# Shaping a minibinder against a DinB family protein

The target, a DinB family protein from Bacteroidota: MTQHFKYLRTIRANLLKASDNLSLEELNKIPQGFNNNMIWNLGHIVSTYNNLIYKLSGLPGHVDPSFVQRYQKGSAPDPKTPVGQADVDYIKNSITQFVDLTEDDYESGAFDSFKEYQTSFGVILQSVEDAIIFNNVHEGLHLGYTMALKKAVRA

The starting binder, 64 residues long: VDLEAFEELLKEYGPEFIEVFKGDPELRRAFASAKSPFSPEFPAAYRALYRKYRARRRRRRRRQ

Predicted starting complex, target first:
């Protein structure tokens, strides 16, 4: 599993790099042809990570359920309530802090049960190992999406 | 924030997590006084709740 945690750290470093030069306004901008924005994608990978790894393992997530609802699959940014700097900082800190925590939890045997889950991709997750591996695929997909968003925001 | 609605959502995180929330009047006041789940004080309160849960779980594992 060590390589999968190494990949996740690399993906998250690149997600943060993609967002580092964007202003608060740019982070909230929904470019033409898109249905969401940069900050929503960062929140979404945090929300999905929380659910696939911790919630499906019967463990409390590192973000609260209301955060999950705000950024879950099928949600979208509300133009009336743009994300503020404090929330941006919270999301970025969540991205940087929790991979080490998860690797420690994995190595210490904290993931002792898992609820089988069929993803919308058609992949069935039967273990926390499956969830960690699939989460890397999902976060990598969003990395590619954020690169396109960044180009569209700066166009 | 509606503590009853929030507590219902927390059931997904298991009974030990709820016990930590219910047993801490200071945490309950922090959540109750938050204007909305999207106000900065709400996720800060959640992080405090999460840290208390982790500390309790670490003590339990040390005793085993």
């Amino acid at each position: 599993m060590t390589q999968h945690f190494k990949y996740l750290r690399t993906i998250r470093a690149n997600l943060l790099k993609a967002s580092d030069n964007l202003s608060l306004e740019e982070l909230n901008k929904i470019p033409q042809g898109f249905n969401n924005n940069m900050i929503w994608n960062l929140g979404h990978i945090v929300s999905t990570y929380n659910n696939l790894i911790y919630k499906l393992s019967g463990l409390p997530g590192h973000v609260d359920p209301s955060f999950v609802q705000r950024y879950q699959k099928g949600s979208a940014p509300d133009p009336k309530t743009p994300v503020g700097q404090a929330d941006v900082d919270y999301i970025k800190n969540s991205i940087t802090q929790f991979v080490d925590l998860t690797e420690d939890d994995y190595e210490s045997g904290a993931f002792d049960s898992f609820k089988e889950y069929q993803t919308s991709f058609g992949v069935i997750l039967q273990s926390v190992e499956d969830a960690i591996i699939f989460n890397n695929v999902h976060e990598g997909l969003h990395l590619g999406y954020t690169m396109a968003l960044k180009k569209a925001v700066r166009a | 924030v509606d503590l009853e609605a929030f507590e219902e959502l927390l059931k997904e995180y298991g009974p030990e997590f709820i016990e930590v929330f219910k047993g801490d009047p200071e945490l309950r006041r922090a959540f109750a006084s938050a204007k909305s789940p999207f106000s900065p004080e709400f996720p800060a309160a959640y992080r405090a709740l999460y840290r208390k849960y982790r500390a309790r779980r670490r003590r339990r594992r040390r005793r085993q």

The site on the target includes a loop from Gly58 to Asp64, the adjoining helical residues Pro65 and Ser66, and a helical stretch from Ala86 to Ser108. The binder met it mainly through its first and fourth helices and the loop holding its Pro37 and Phe38.

All structures and binding outcomes here were computed, and none was measured. Each variant was made from the running best, initially the starting binder, and compared with it.

## Variant 1

With p.Phe42Met, the binder ranked lower than the start. Phe42, in its fourth helix, had rested against the target's Asp64. The variant could not be placed reliably, but a flat, rigid ring may suit this spot better than a flexible chain.

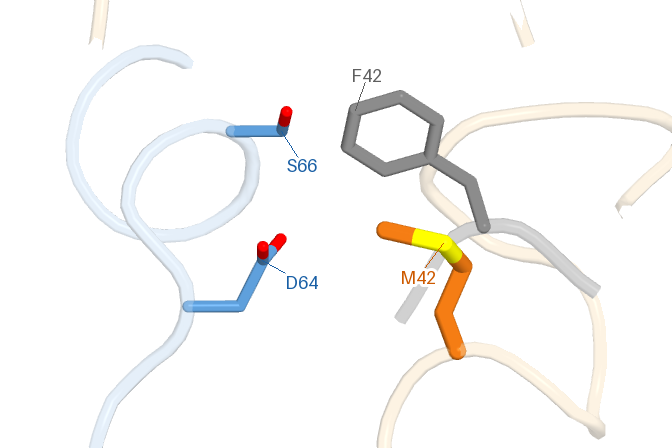
The p.Phe42Met substitution near target Asp64 and Ser66, with the old side chain gray, the new one orange and target residues blue. These views use one predicted model apiece and draw its polar contacts as dashes; the text counts only contacts that most of the models share.

## Variant 2

The pair p.Glu12Leu + p.Tyr53His scored far below the running best. The binder's Glu12 had formed a salt bridge with target Lys55, and its Tyr53 had lain against target Pro60. Leucine cannot pair with a charge, and histidine offers a smaller, more polar ring. With no dependable model of the complex, neither could be singled out.

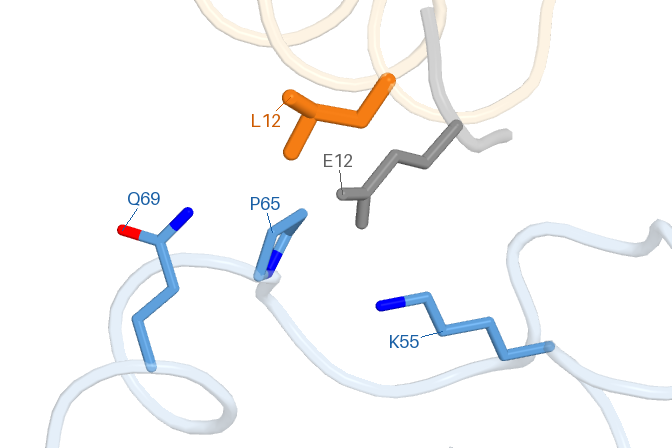
A view of p.Glu12Leu with target Lys55, Pro65 and Gln69.

## Variant 3

Introducing p.Leu9Trp sent the design far lower. Leu9, in the binder's first helix, had made a nonpolar contact with target Pro65. The variant's placement was uncertain, though tryptophan may simply have been too bulky there.

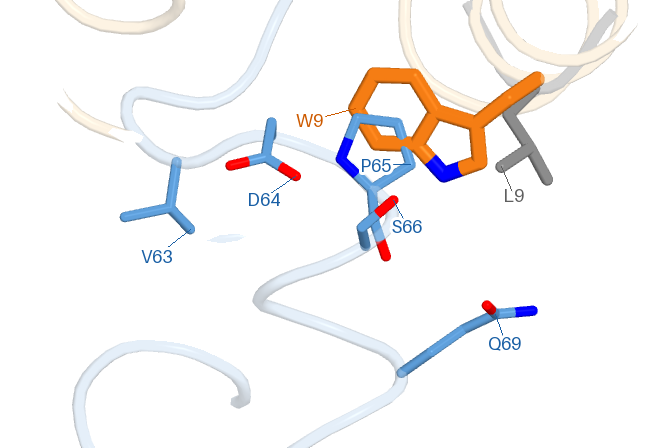
The p.Leu9Trp variant laid onto the earlier design's pose, beside target Asp64, Pro65 and Ser66.

## Variant 4

The combination p.Tyr13Phe + p.Phe38Ile ranked lower. The binder's Tyr13 had touched target Pro60 and Pro65 while hydrogen bonding to target Asn50 and the Val63 backbone. Binder Phe38 had leaned on target Arg70. Losing a hydroxyl at one position or a ring at the other could have mattered, but no trustworthy pose emerged.

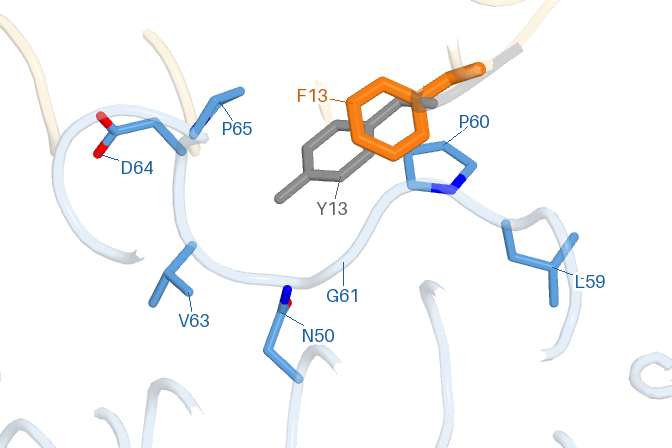
The p.Tyr13Phe substitution among target Asn50, Pro60, Val63 and Pro65.

## Variant 5

A design carrying p.Pro43Met scored far above the start and became the running best. In the binder's fourth helix, Pro43 had touched target Tyr90, and methionine reached both Tyr90 and Ala86. Elsewhere, binder Glu12 met target Pro65, binder Tyr13 met target Asp64, and binder Arg47 gained a hydrogen bond to target Asn93. The longer nonpolar chain probably fitted this surface better, and removing a proline may also have steadied the helix.

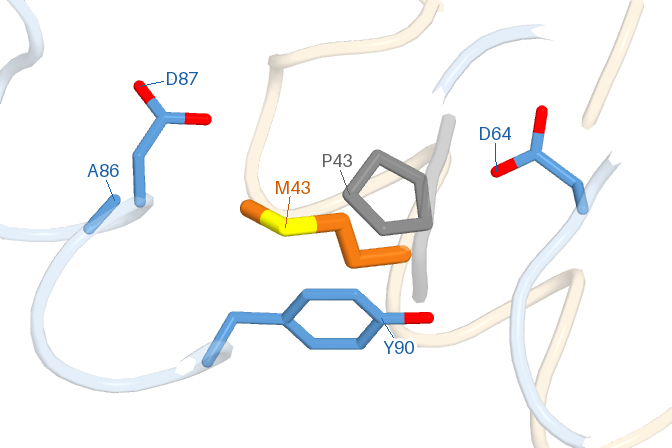
A close-up of p.Pro43Met with target Ala86, Asp87 and Tyr90.

## Variant 6

Together, p.Leu9Phe + p.Tyr13Pro + p.Pro37Val ranked far lower. The original side chains had all touched the target around Pro65 and Ser66, and the variant found no convincing placement. Proline lacks tyrosine's ring and hydroxyl and tends to disrupt helices, making it a plausible but unproven cause.

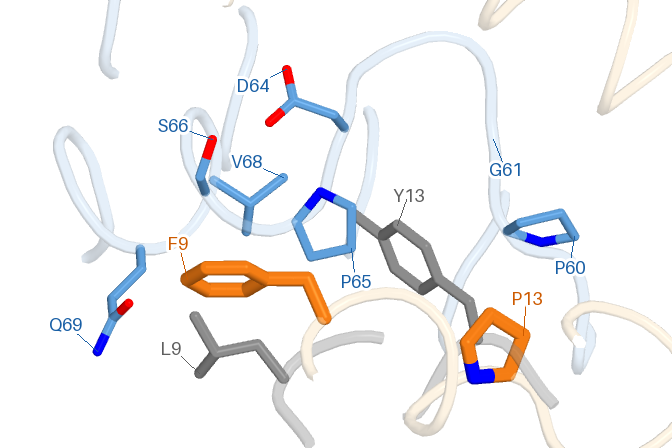
The p.Tyr13Pro and p.Leu9Phe substitutions near target Pro60, Asp64 and Pro65.

## Variant 7

The design with p.Tyr13Asp + p.Arg47Lys fell far below the running best. Binder Asp13 formed a salt bridge with target Lys55 and still touched Pro60, but lost tyrosine's hydrogen bonds. Binder Lys47 held no lasting contact, whereas arginine had bonded to the target's Asn93, Ser94 and His62 backbone and lain against Tyr90 and Phe98. Binder Glu12 also lost its bridge to Lys55, so the new charge pair apparently compensated for little.

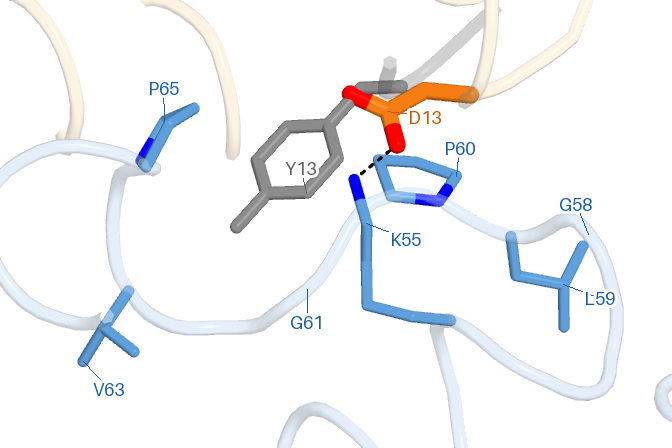
A view of p.Tyr13Asp with target Lys55, Pro60 and Val63.

## Variant 8

Combining p.Tyr13Trp + p.Arg47Tyr + p.Arg61Phe also gave a far lower rank. Binder Trp13 still covered target Pro60, Gly61 and Pro65, and binder Tyr47 touched target Phe98, but both positions lost their hydrogen bonds. Binder position 61 only grazed the target before and after. Aromatic bulk seemed a poor replacement for polar contacts, even with new salt bridges farther along the fourth helix.

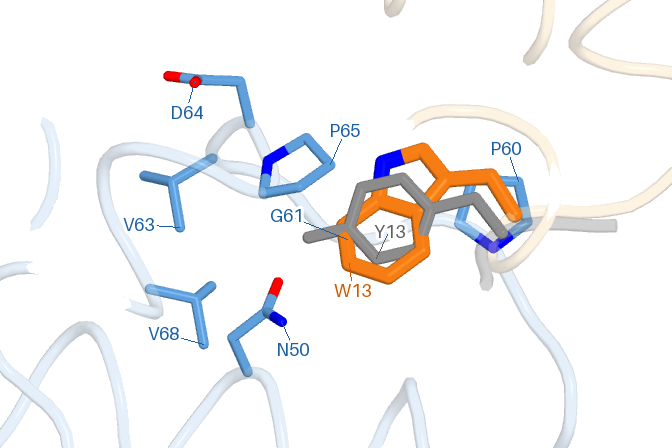
The p.Tyr13Trp substitution beside target Asn50, Pro60, Gly61 and Pro65.

## Variant 9

With p.Leu9Asp + p.Pro37Arg, the design ranked higher, and both substitutions were carried forward. Arg37, in the binder's loop, replaced proline's simple contact with target Ser66 by a hydrogen bond and added a salt bridge to target Asp64. Binder Asp9 gave up leucine's contact with target Pro65 and sat near that same Asp64, normally an unfavorable meeting of like charges.

Binder Phe38 and Phe42 also gained contact with target Tyr90, while binder Met43 left target Ala86. Arginine offers the easier explanation, but it was not tested alone.

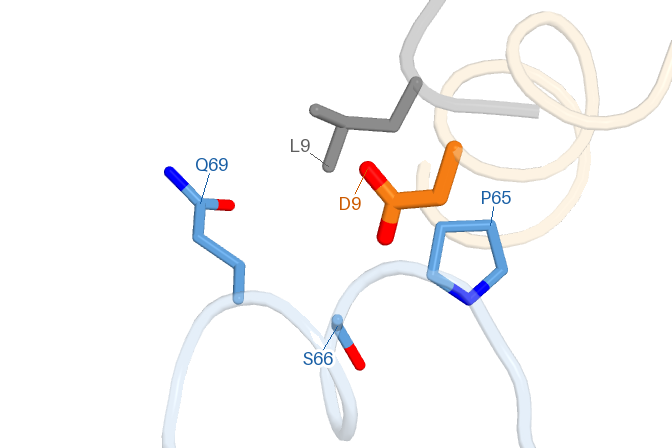
A close-up of p.Leu9Asp with target Pro65, Ser66 and Gln69.

## Variant 10

The set p.Arg47Asp + p.Tyr50Phe + p.Lys52Arg scored far below the running best and could not be positioned with confidence. Binder Arg47 had by then been hydrogen bonding to target Gln97, and binder Tyr50 to target Asp105. Binder Lys52 had no stable partner. Reversing a charge beside a fairly acidic surface, or removing the hydroxyl, might explain the drop.

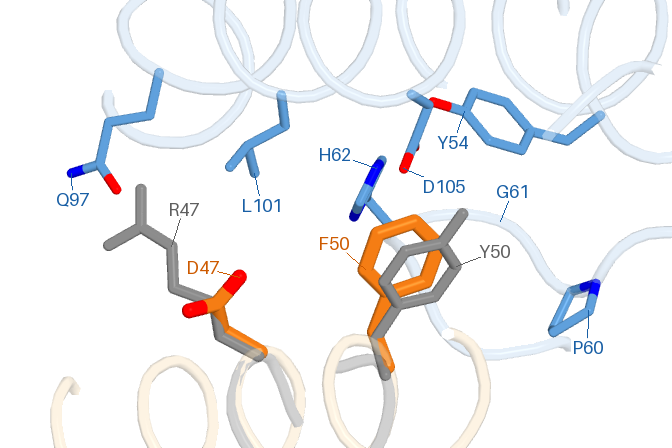
The p.Tyr50Phe and p.Arg47Asp substitutions, with the variant laid onto the earlier design's pose, near target His62, Gln97 and Asp105.

## Variant 11

The trio p.Glu12Ala + p.Phe38Ser + p.Tyr53Phe ranked higher and became the running best. Binder Ala12 kept contact with target Pro65 without the salt bridge to Lys55. Binder Ser38 gave up the ring's contacts with target Arg70 and Tyr90, but nestled against Ala86 and hydrogen bonded to Asp87. Binder Phe53 covered target Leu59 as well as Pro60, a nonpolar patch that suits a plain ring.

The gain came although binder Arg57 lost its hold on target Leu59, Ala110 and Asp112, and it cannot be assigned to any one substitution.

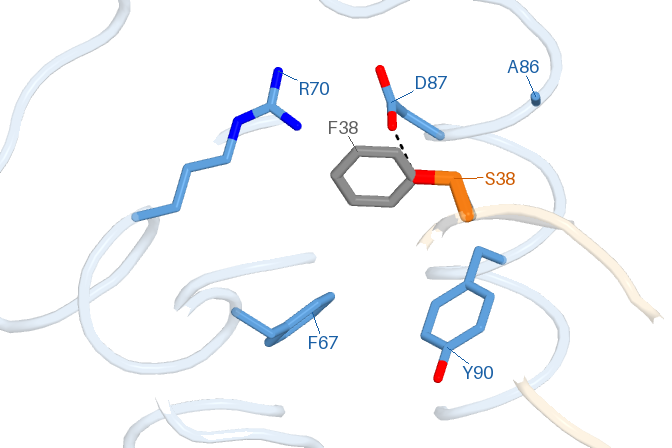
The p.Phe38Ser substitution with target Arg70, Ala86, Asp87 and Tyr90.

## Variant 12

Adding p.Asp9Thr + p.Met43Ser + p.Arg57Tyr left the design far lower. Binder Thr9 removed the like-charge pairing but scarcely reached the target, and binder position 57 went from marginal contact to nothing persistent. Binder Ser43 only brushed target Tyr90, where methionine had lain against both Tyr90 and Asn93. Binder Phe42 also lost Tyr90, and binder Tyr50 lost target Asp105. Shortening position 43 was a likely contributor.

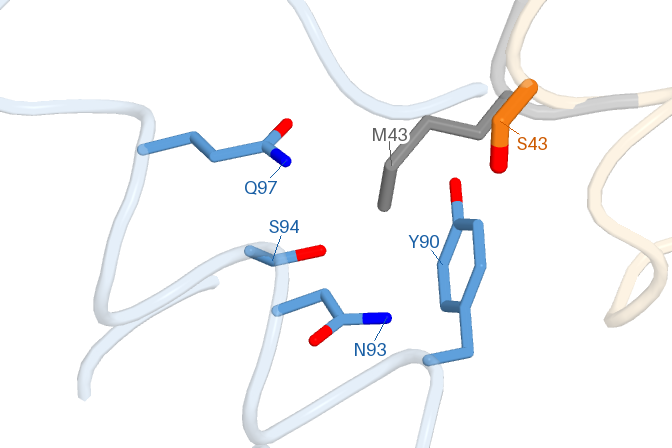
A view of p.Met43Ser with target Tyr90, Asn93 and Ser94.

## Variant 13

The pairing p.Tyr13Leu + p.Met43Leu scored below the running best. Binder Leu13 stayed against target Pro60 and Pro65 but could not make tyrosine's hydrogen bonds. Binder Leu43 kept target Tyr90 and exchanged Asn93 for Phe98, while binder Phe42 lost Tyr90. Keeping both positions hydrophobic was apparently not enough.

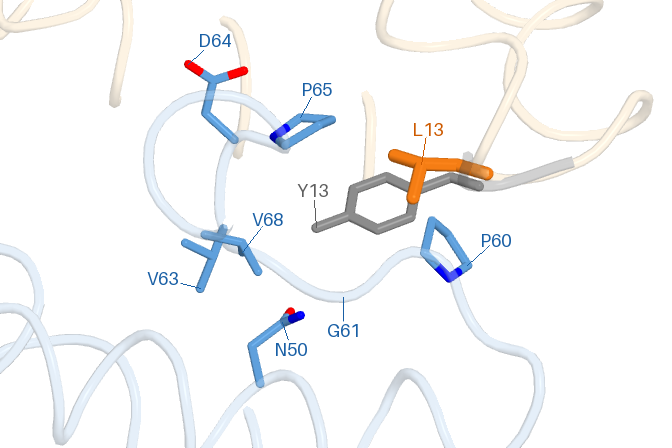
The p.Tyr13Leu substitution among target Asn50, Pro60, Val63 and Pro65.

## Variant 14

A far lower rank followed p.Tyr13Phe + p.Met43Gln. Binder Phe13 preserved the ring's contacts but lost the hydrogen bonds to target Asn50 and the Val63 backbone. Binder Gln43 touched target Tyr90 and bonded to Ser94. Meanwhile, binder Phe42 lost Tyr90, and binder Tyr46 lost its bond to the target's Gly61 backbone. The missing hydroxyl, the more polar position 43, or both could have been responsible.

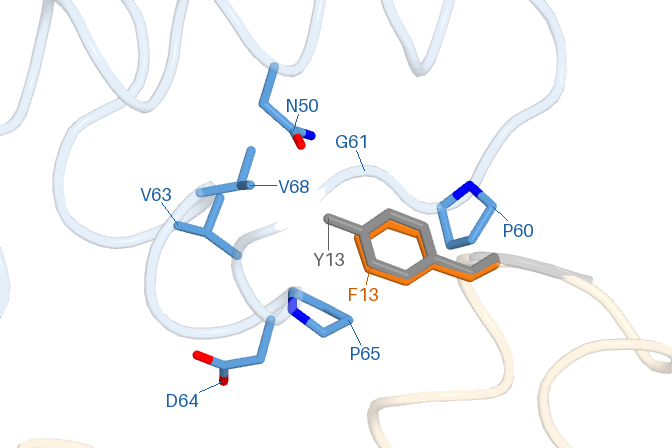
A close-up of p.Tyr13Phe with target Asn50, Val63, Asp64 and Pro65.

## Variant 15

On its own, p.Tyr46Leu ranked lower. Tyr46, in the binder's fourth helix, had stretched along the target loop from Gly61 to Asp64, hydrogen bonding to the Gly61 and Val63 backbone. Leucine touched only Val63 and Asp64. The loop seems to favor a broad ring with a polar tip that can engage its backbone.

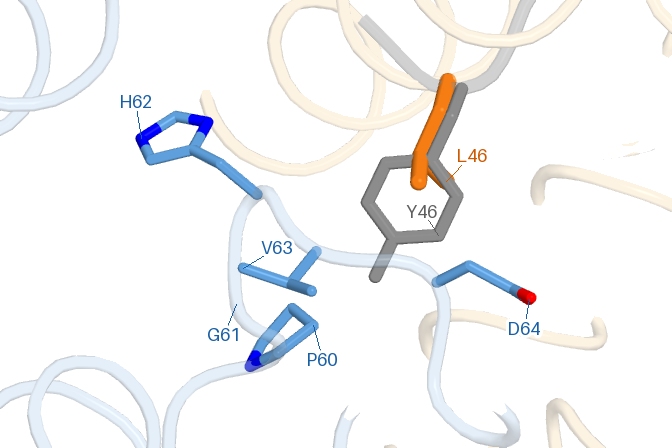
The p.Tyr46Leu substitution beside target Gly61, His62, Val63 and Asp64.

## Variant 16

The substitution p.Ala12Ser scored about level with the running best, which was retained. Binder Ala12 had rested on target Pro65, and serine only skimmed it, suggesting that this small contact contributed little.

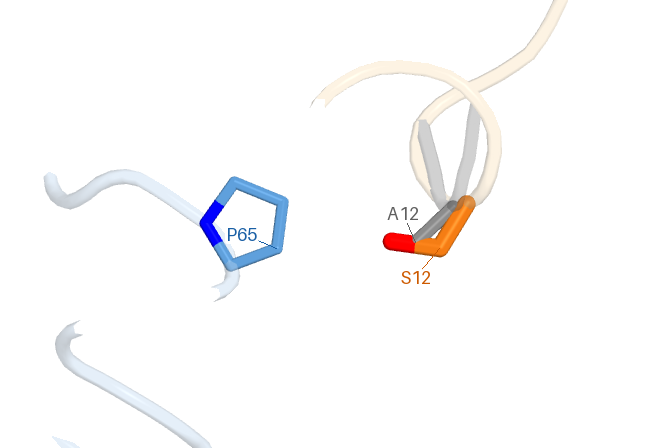
A view of p.Ala12Ser with target Pro65.

## The final design

Variant 11 was the best overall, ranking far higher than the start with a confidently predicted interface. It carried p.Leu9Asp + p.Glu12Ala + p.Pro37Arg + p.Phe38Ser + p.Pro43Met + p.Tyr53Phe.

Its sequence: VDLEAFEEDLKAYGPEFIEVFKGDPELRRAFASAKSRSSPEFMAAYRALYRKFRARRRRRRRRQ

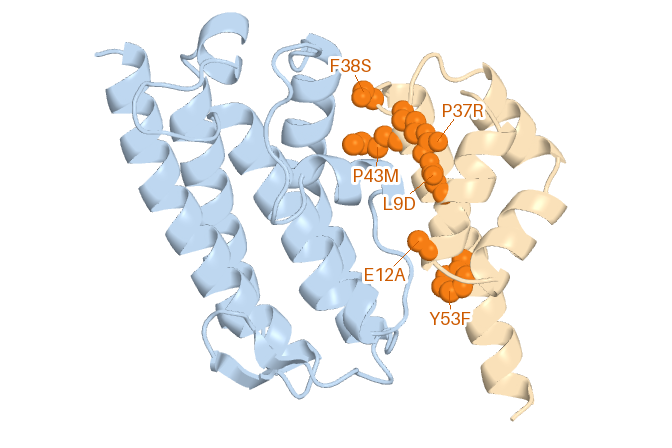
The whole final complex, with the target pale blue, the binder pale orange and side chains that differ from the start as orange spheres.

## What this target wants

The predictions favor binder tyrosines at 13 and 46, which cover the target's Pro60 to Pro65 segment and hydrogen bond to its backbone. Tyr46 was tested alone. Every replacement of Tyr13 ranked lower, though always alongside other substitutions. Near target Tyr90, they favor phenylalanine at binder position 42 and, most clearly, the long nonpolar methionine at 43.

Other preferences rest on combined changes. The favored binder had Arg37 pairing with target Asp64, Ser38 bonding to target Asp87, Arg47 reaching target Gln97, Tyr50 bonding to target Asp105, and Phe53 covering target Leu59 and Pro60. Binder Arg54 and Arg61 also formed modelled salt bridges with target Asp105 and Asp112, respectively. At binder position 12, alanine or serine sufficed.

The predictions argue against tryptophan at binder position 9 and, more tentatively, against a short or polar side chain at 43 or replacing Arg47. They also discourage trading the interface tyrosines for side chains that keep some nonpolar contact but give up the hydrogen bonds.